The target was a plasmid pRiA4b ORF-3 family protein.

Target sequence: MNNYLYQLKITLLKSKPPIWRRFTVPSTFTLDNLHDVVQIVMGWTDSHLHEFIIDAEHYTNDPEGYGDGLPSNKYRLNRLIFQEGQTFSYIYDFGDYWVHKIVVEKILPVDSTTEEGKEVTCITGKRASPPEDVGGIYGYMEFCEAIKDSEHKEHDSYVEWVGEDFDPNEFDIDYINIELDEYMSKSPNKR

Starting nanobody (VHH), numbered sequentially along the chain: QVQLQESGGGLVQPGGSLRLSCAASGSTSILDRMGWYRQVPGKERELVATIVNSGVTYFADSARGRFTISRGNAKNTVYLQMNNLKPEDTAVYYCWSPLDVFDVEGTWGQGTQVTVSS

Computed backbone of the complex, before any changes:
């Protein structure tokens, strides 16, 4: 009886202006499935470790089991999420330490809100995610100062490093939803 | 105010071992996460390992299988056991800990030098 659609809002902690995404996932997703969706909506490459922190428990996809962490591929969202307004944390990259707050905004019937019956869709968001390996949120702040000021000592090196056309305000919802559709077509949730 | 003090660095031959220690002072509560990072001059600090109070550990690929991380009986002490050391492990090793998940900047120790040379 736990077949719902969850509307979630993820916000990158300490981002100014806020970097965030609003999206839906089925309640039957595992935390590993949610991680994959977060990587897509944030535009990241899944090249670092991550964890979810829910009610003080740590969930991760470390199959080696080096600690007491819970396996994220064995916990479905409907075992962990019980009410609207519930929050939990997602940390990506323990070097750059990208901390996110996830808010459960709505718990909906499975067939609501999607135009084509889609259960996984990005509804809206704001701003680009920081580039991978930029040095965490404070490194990103320094990066943004450098790229907008052509007289900054690091301007040329940051522009070359990130490549052309990084825009901190960019949010391409259509591209994100194409990537989510491809994710669902290649790795459909079997349960 | 939390302060972190590293110890245990030094000079070691390739293949050798070192045990680093970090002790936190100025906190009456258990720090949930403590970690080790390292920095080669002219390069950015990089993750080595972290451990949370519950015992969950995370390692960079370069450390996996060779290093272990543990917390001491006092809980606000963390150890890094480094085995089979290589010249590329030469760096200043820093202890780091946030006060909580929202303390993204965290607190850094002063660092301890590890030198692996033939």

All structures were modelled, and every effect on binding described here is a prediction rather than a measurement.

D32T+Y58N was predicted to weaken binding greatly. In the parent, binder Y58 in CDR2 lay against target L49, E51, T60 and F94 and hydrogen-bonded to E51, while binder D32 in CDR1 only grazed target H58. The mutant could not be placed reliably on the target. A small, polar asparagine probably covered the tyrosine's site poorly, although either substitution could have contributed.

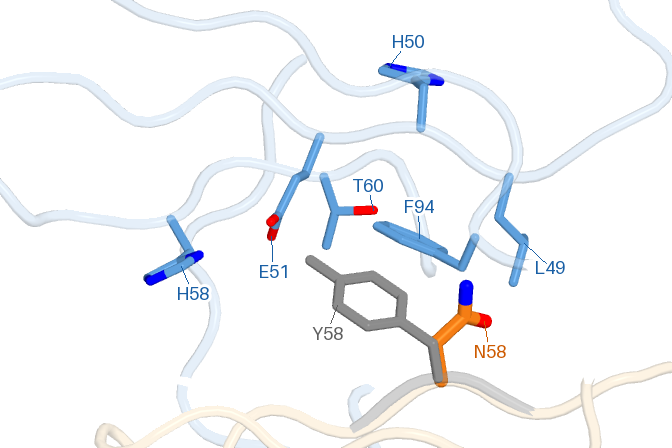
Y58N laid onto the parent's pose near target L49, E51, T60 and F94, with the old side chain gray, the new one orange and target residues blue. These views use one predicted model apiece and draw its polar contacts as dashes; the text follows the consensus of the predictions, so the two can differ.

Mutant D32F+F102W gave a predicted loss of affinity. Binder F32 packed against target I53 and H58, and in CDR3, W102 kept the phenylalanine's contact with target L13 while reaching S89, V99 and K101. Binder T57 and F59 also engaged target Y66. These added contacts did not explain the loss.

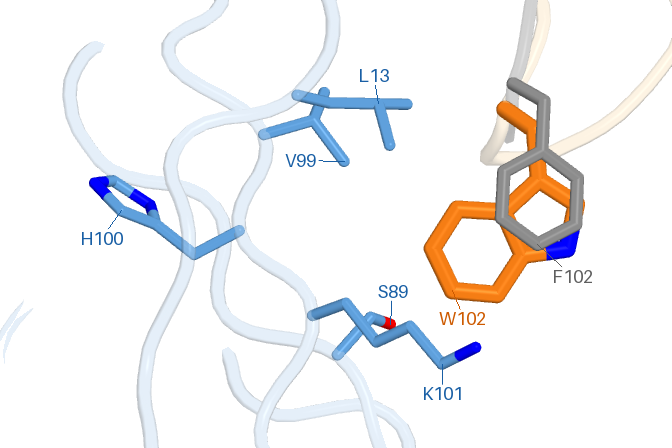
F102W beside target L13, S89, V99 and K101.

Predicted affinity for L99E+F102W was severely compromised. Binder position 99 made no lasting target contact as either leucine or glutamate. W102 met target L13, S89 and K101, and binder V101 gained target I53 and I91. The new charge may have disturbed CDR3, but the contacts offered no clear cause.

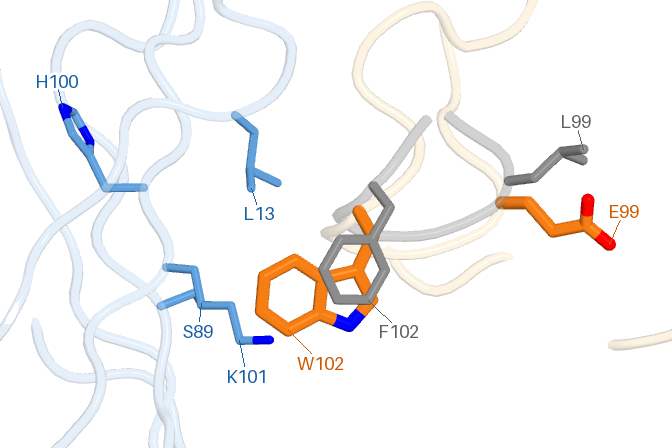
L99E+F102W with target L13, S89, H100 and K101.

With G55N+F59E, the binder was expected to bind the target less well. Binder position 55 remained at the fringe of target G67 and D68, while E59 gave up the phenylalanine's faint contact with target L49. Binder L47 and V101 gained packing, and binder Y58 lost its hydrogen bond to target E51. An added carboxylate may have been unwelcome near the acidic target loop carrying D62, E64 and D68, though its effect was not isolated.

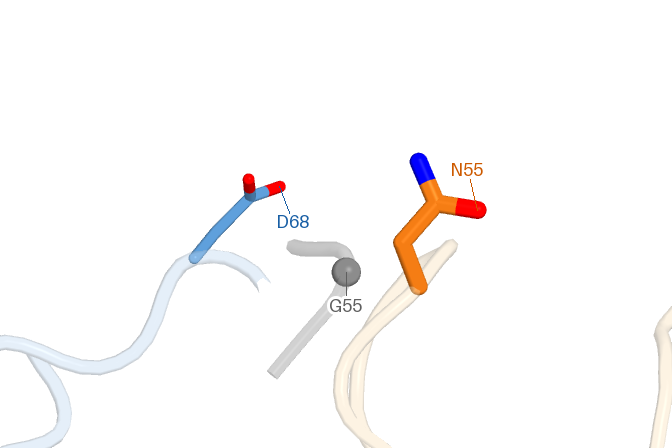
G55N next to target D68.

S54R+F102V sharply weakened predicted binding. Binder S54 had only brushed target H58 and D68, whereas F102 had rested on target L13. No dependable pose emerged for the mutant, so crowding by arginine in CDR2 and the shorter reach of valine in CDR3 both remained possible causes.

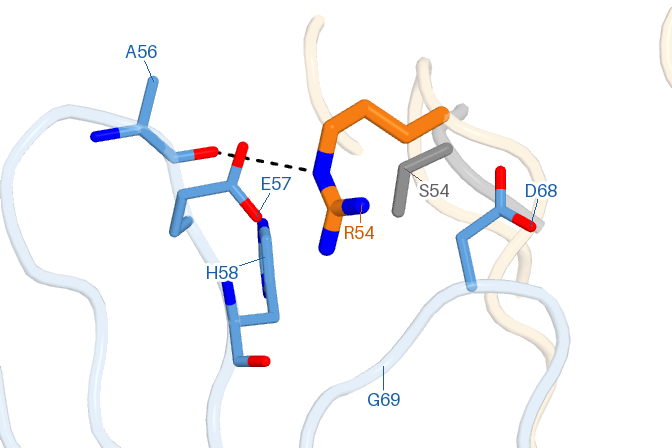
S54R near target E57, H58, D68 and G69.

Mutant D32L+F102G showed a large predicted loss of affinity, and its position on the target was uncertain. Glycine removed the ring that had touched target L13 and may have loosened CDR3. That effect could not be separated from the effect of placing leucine near target H58.

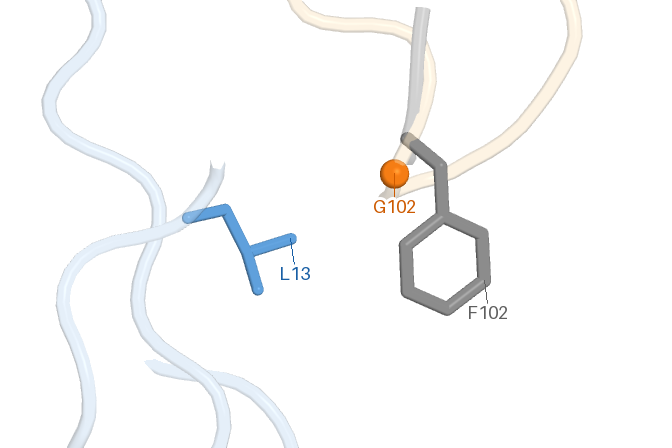
F102G beside target L13.

Computed affinity for P98V was heavily compromised. Binder P98 had made only marginal contact with target Y97, and the mutant had no well-defined pose. Because proline restricts the backbone, a change in the shape of CDR3 in this parent seemed a likelier cause than lost packing.

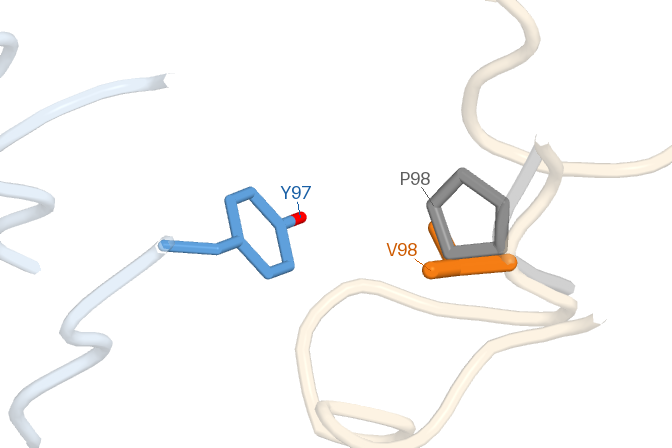
P98V next to target Y97.

With D32F alone, the binder was expected to bind far worse. An aspartate that had skimmed target H58 became a bulky aromatic residue, and no reliable complex was obtained. The slight original contact did not account for so large a decline.

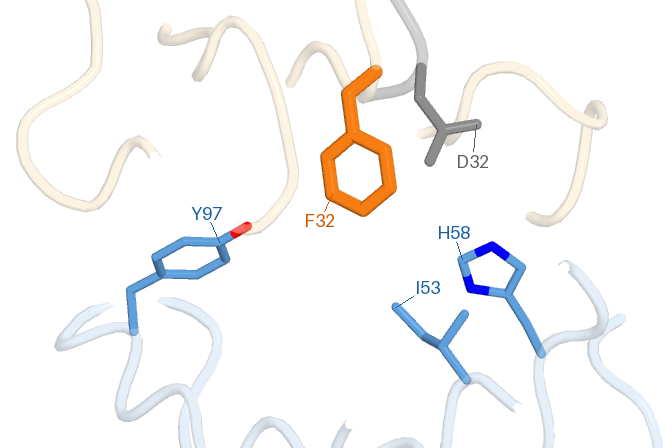
D32F with target I53, H58 and Y97.

G55R was predicted to weaken binding greatly. Binder G55 had sat at the edge of target G67 and D68, and the mutant could not be positioned with confidence. Although arginine might pair with the nearby aspartate, this part of CDR2 may need the small size or backbone freedom of glycine, a reading also consistent with G55N+F59E.

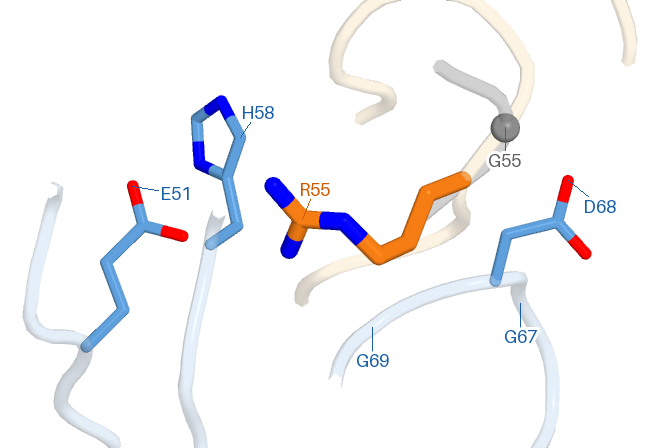
G55R laid onto the parent's pose near target H58, G67, D68 and G69.

Mutant Y58L gave a predicted gain in affinity and became the parent. Leucine kept the packing against target T60 and F94 but gave up the hydrogen bond to target E51, which was evidently dispensable. Binder V56 gained contact with target H58, and binder F59 with target Y66. A wholly nonpolar side chain probably suited the surface around target F94 and let the neighbouring CDR2 residues settle closer.

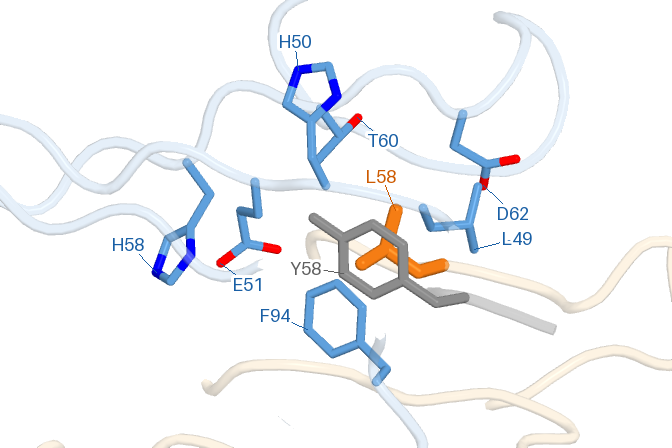
Y58L among target L49, E51, T60 and F94.

Predicted affinity for L58F was essentially unaltered, and leucine was retained. Phenylalanine kept target F94 and touched L49 and E51 in place of T60. Elsewhere, binder D32 hydrogen-bonded to target H58, binder R33 met target F94 and binder R64 met target E64, while binder V56 lost target H58. The site appeared to accept either an aliphatic or an aromatic hydrophobe.

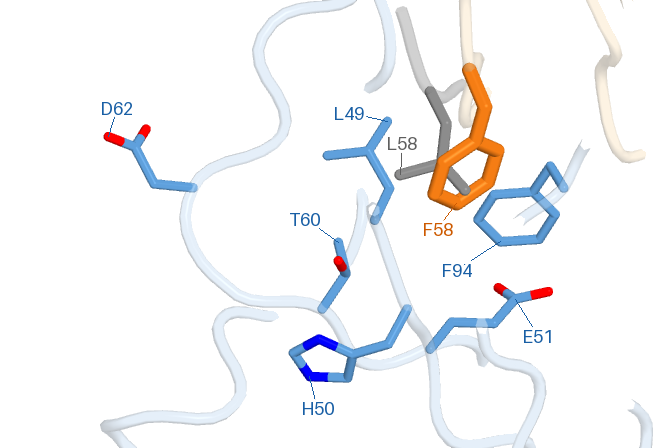
L58F among target L49, E51, T60 and F94.

With P98V+F102W, the binder was expected to bind better, and both substitutions were carried forward. V98, like proline, scarcely reached target Y97, whereas the larger ring of W102 extended from target L13 to S89 and K101. Binder R33 gained a hydrogen bond to target Y97, binder T57 formed a backbone-to-backbone hydrogen bond with target D68, and binder V56 shifted from target G69 to D68. Neither substitution could be credited alone. Both had appeared in poorer mutants of the starting design, so their value probably depended on each other or on binder L58.

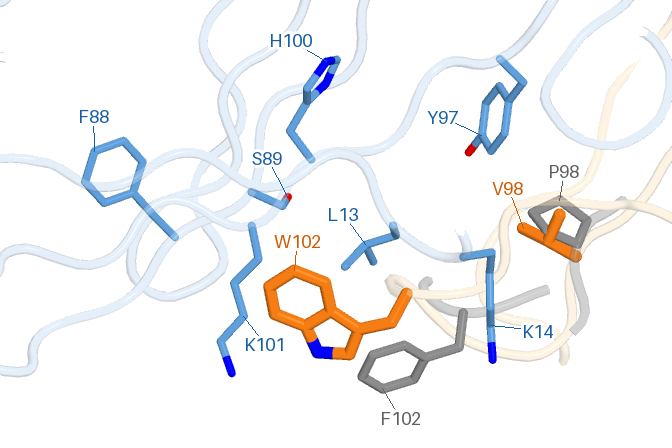
P98V+F102W with target L13, S89, Y97 and K101.

R33Y greatly weakened predicted binding. Binder R33 in CDR1 had formed a salt bridge with target E51 as well as the hydrogen bond to target Y97, and the mutant had no trustworthy pose. Tyrosine can donate a hydrogen bond but carries no positive charge, suggesting that the ion pair helped anchor the interface.

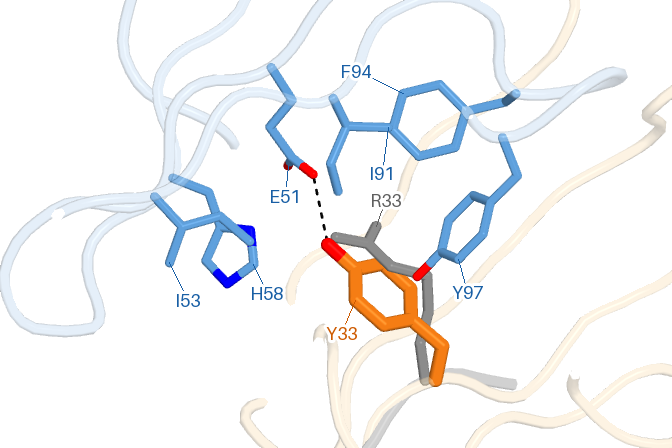
R33Y near target E51, F94 and Y97.

The reversion L58Y produced a large predicted loss of affinity. In this parent, leucine lay against target L49, T60 and F94, and restoring tyrosine left the binding mode unresolved. Since phenylalanine had been tolerated in the preceding parent, the hydroxyl was a likelier liability than the ring, perhaps because it was costly to bury.

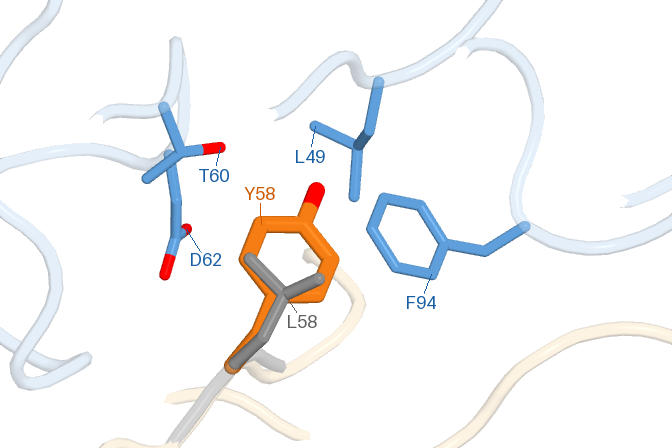
L58Y laid onto the parent's pose beside target L49, T60, D62 and F94.

Computed affinity for V104W+E105M was severely compromised. In CDR3, W104 kept the valine's contacts with target L13, K14 and V99 and added Y97, while M105 kept target Y138 and added I137. The broader packing did not explain the result. Strain from the bulky tryptophan or removal of the glutamate's charge may have outweighed it.

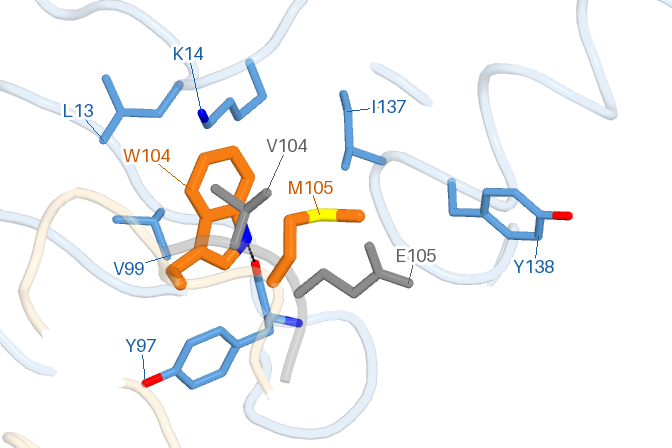
V104W+E105M with target L13, K14, Y97, V99, I137 and Y138.

When D32F was made in the current parent, the binder was expected to bind better, and the substitution was kept. Binder D32 had no persistent target contact here, whereas phenylalanine packed against I53 and H58 on the target's strands, plausibly covering exposed nonpolar surface. The same substitution had been strongly unfavorable in the starting design, so its benefit apparently required some or all of the intervening substitutions.

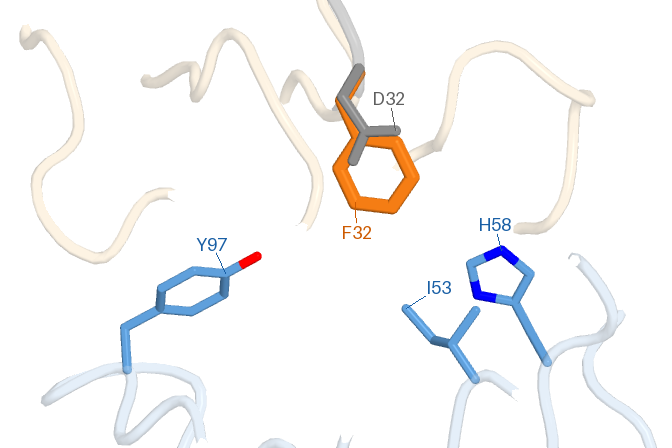
D32F with target I53, H58 and Y97.

F32L was predicted to weaken binding greatly. Leucine did not maintain the contacts with target I53 and H58. Binder V101 picked up target I53, but the backbone hydrogen bond between binder T57 and target D68 disappeared. Hydrophobicity alone seemed insufficient at this position, where the reach and flat face of the ring probably mattered.

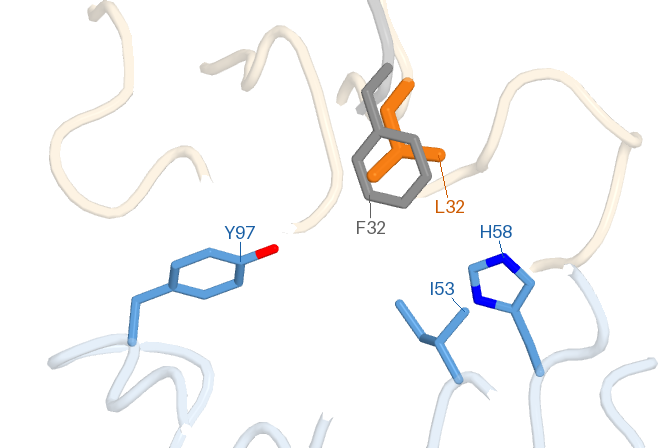
F32L with target I53, H58 and Y97.

Mutant R33Y, now made alongside F32, again showed a large predicted loss of affinity. Arginine had paired with target E51, packed against target F94 and Y97, and hydrogen-bonded to the latter. Without it, no convincing pose was found, suggesting that the added packing next door could not replace these interactions.

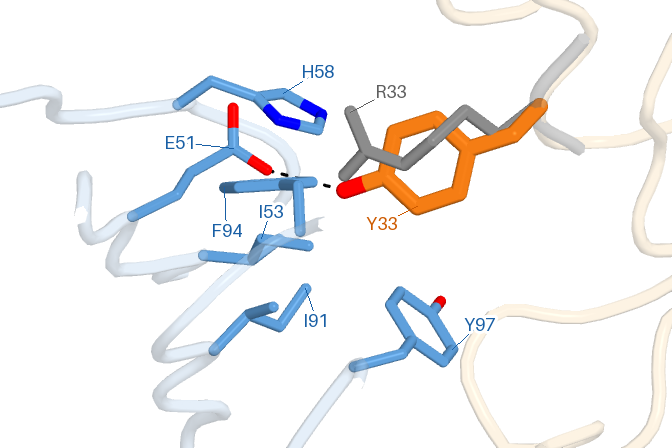
R33Y near target E51, H58, F94 and Y97.

The best design overall was D32F+Y58L+P98V+F102W, which had a confidently modelled interface and was predicted to bind far better than the starting nanobody.

Final sequence: QVQLQESGGGLVQPGGSLRLSCAASGSTSILFRMGWYRQVPGKERELVATIVNSGVTLFADSARGRFTISRGNAKNTVYLQMNNLKPEDTAVYYCWSVLDVWDVEGTWGQGTQVTVSS

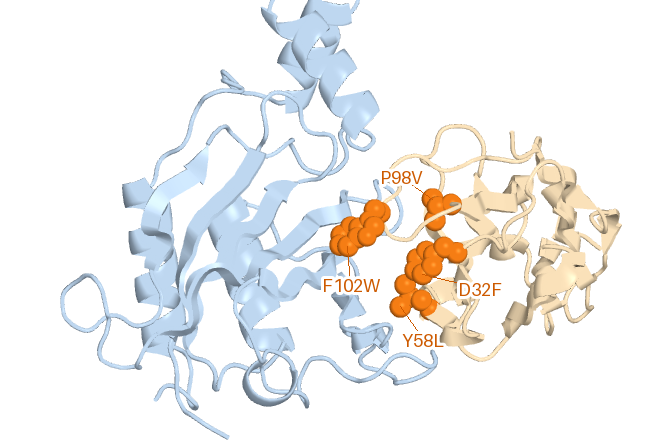
The final complex, with the target pale blue, the binder pale orange and the side chains of D32F+Y58L+P98V+F102W as orange spheres.

Taken together, the predictions favored a binder with arginine at position 33, pairing with target E51 and hydrogen-bonding to target Y97, supported by nonpolar packing. They favored phenylalanine at binder position 32 against target I53 and H58, once the other substitutions were present, and leucine at binder position 58 against target L49, T60 and F94, with phenylalanine comparable where tested. In CDR3, V98 and W102 were favored as a pair, with the tryptophan spanning target L13, S89 and K101.

The modelled interface also rested on binder framework residues Y37 and L47 at target F94, binder W96 at target Y97, and binder V56, T57 and F59 along the target loop from Y66 to D68. The predictions argued against tyrosine at binder positions 33 and 58, leucine at 32 and arginine at 55. Less directly, through double mutants, they disfavored shrinking binder residue 102, placing glutamate at 59 or 99, and exchanging V104 and E105 for tryptophan and methionine. Additional contacts did not by themselves ensure better predicted binding, and a substitution's value could reverse from one parent to another.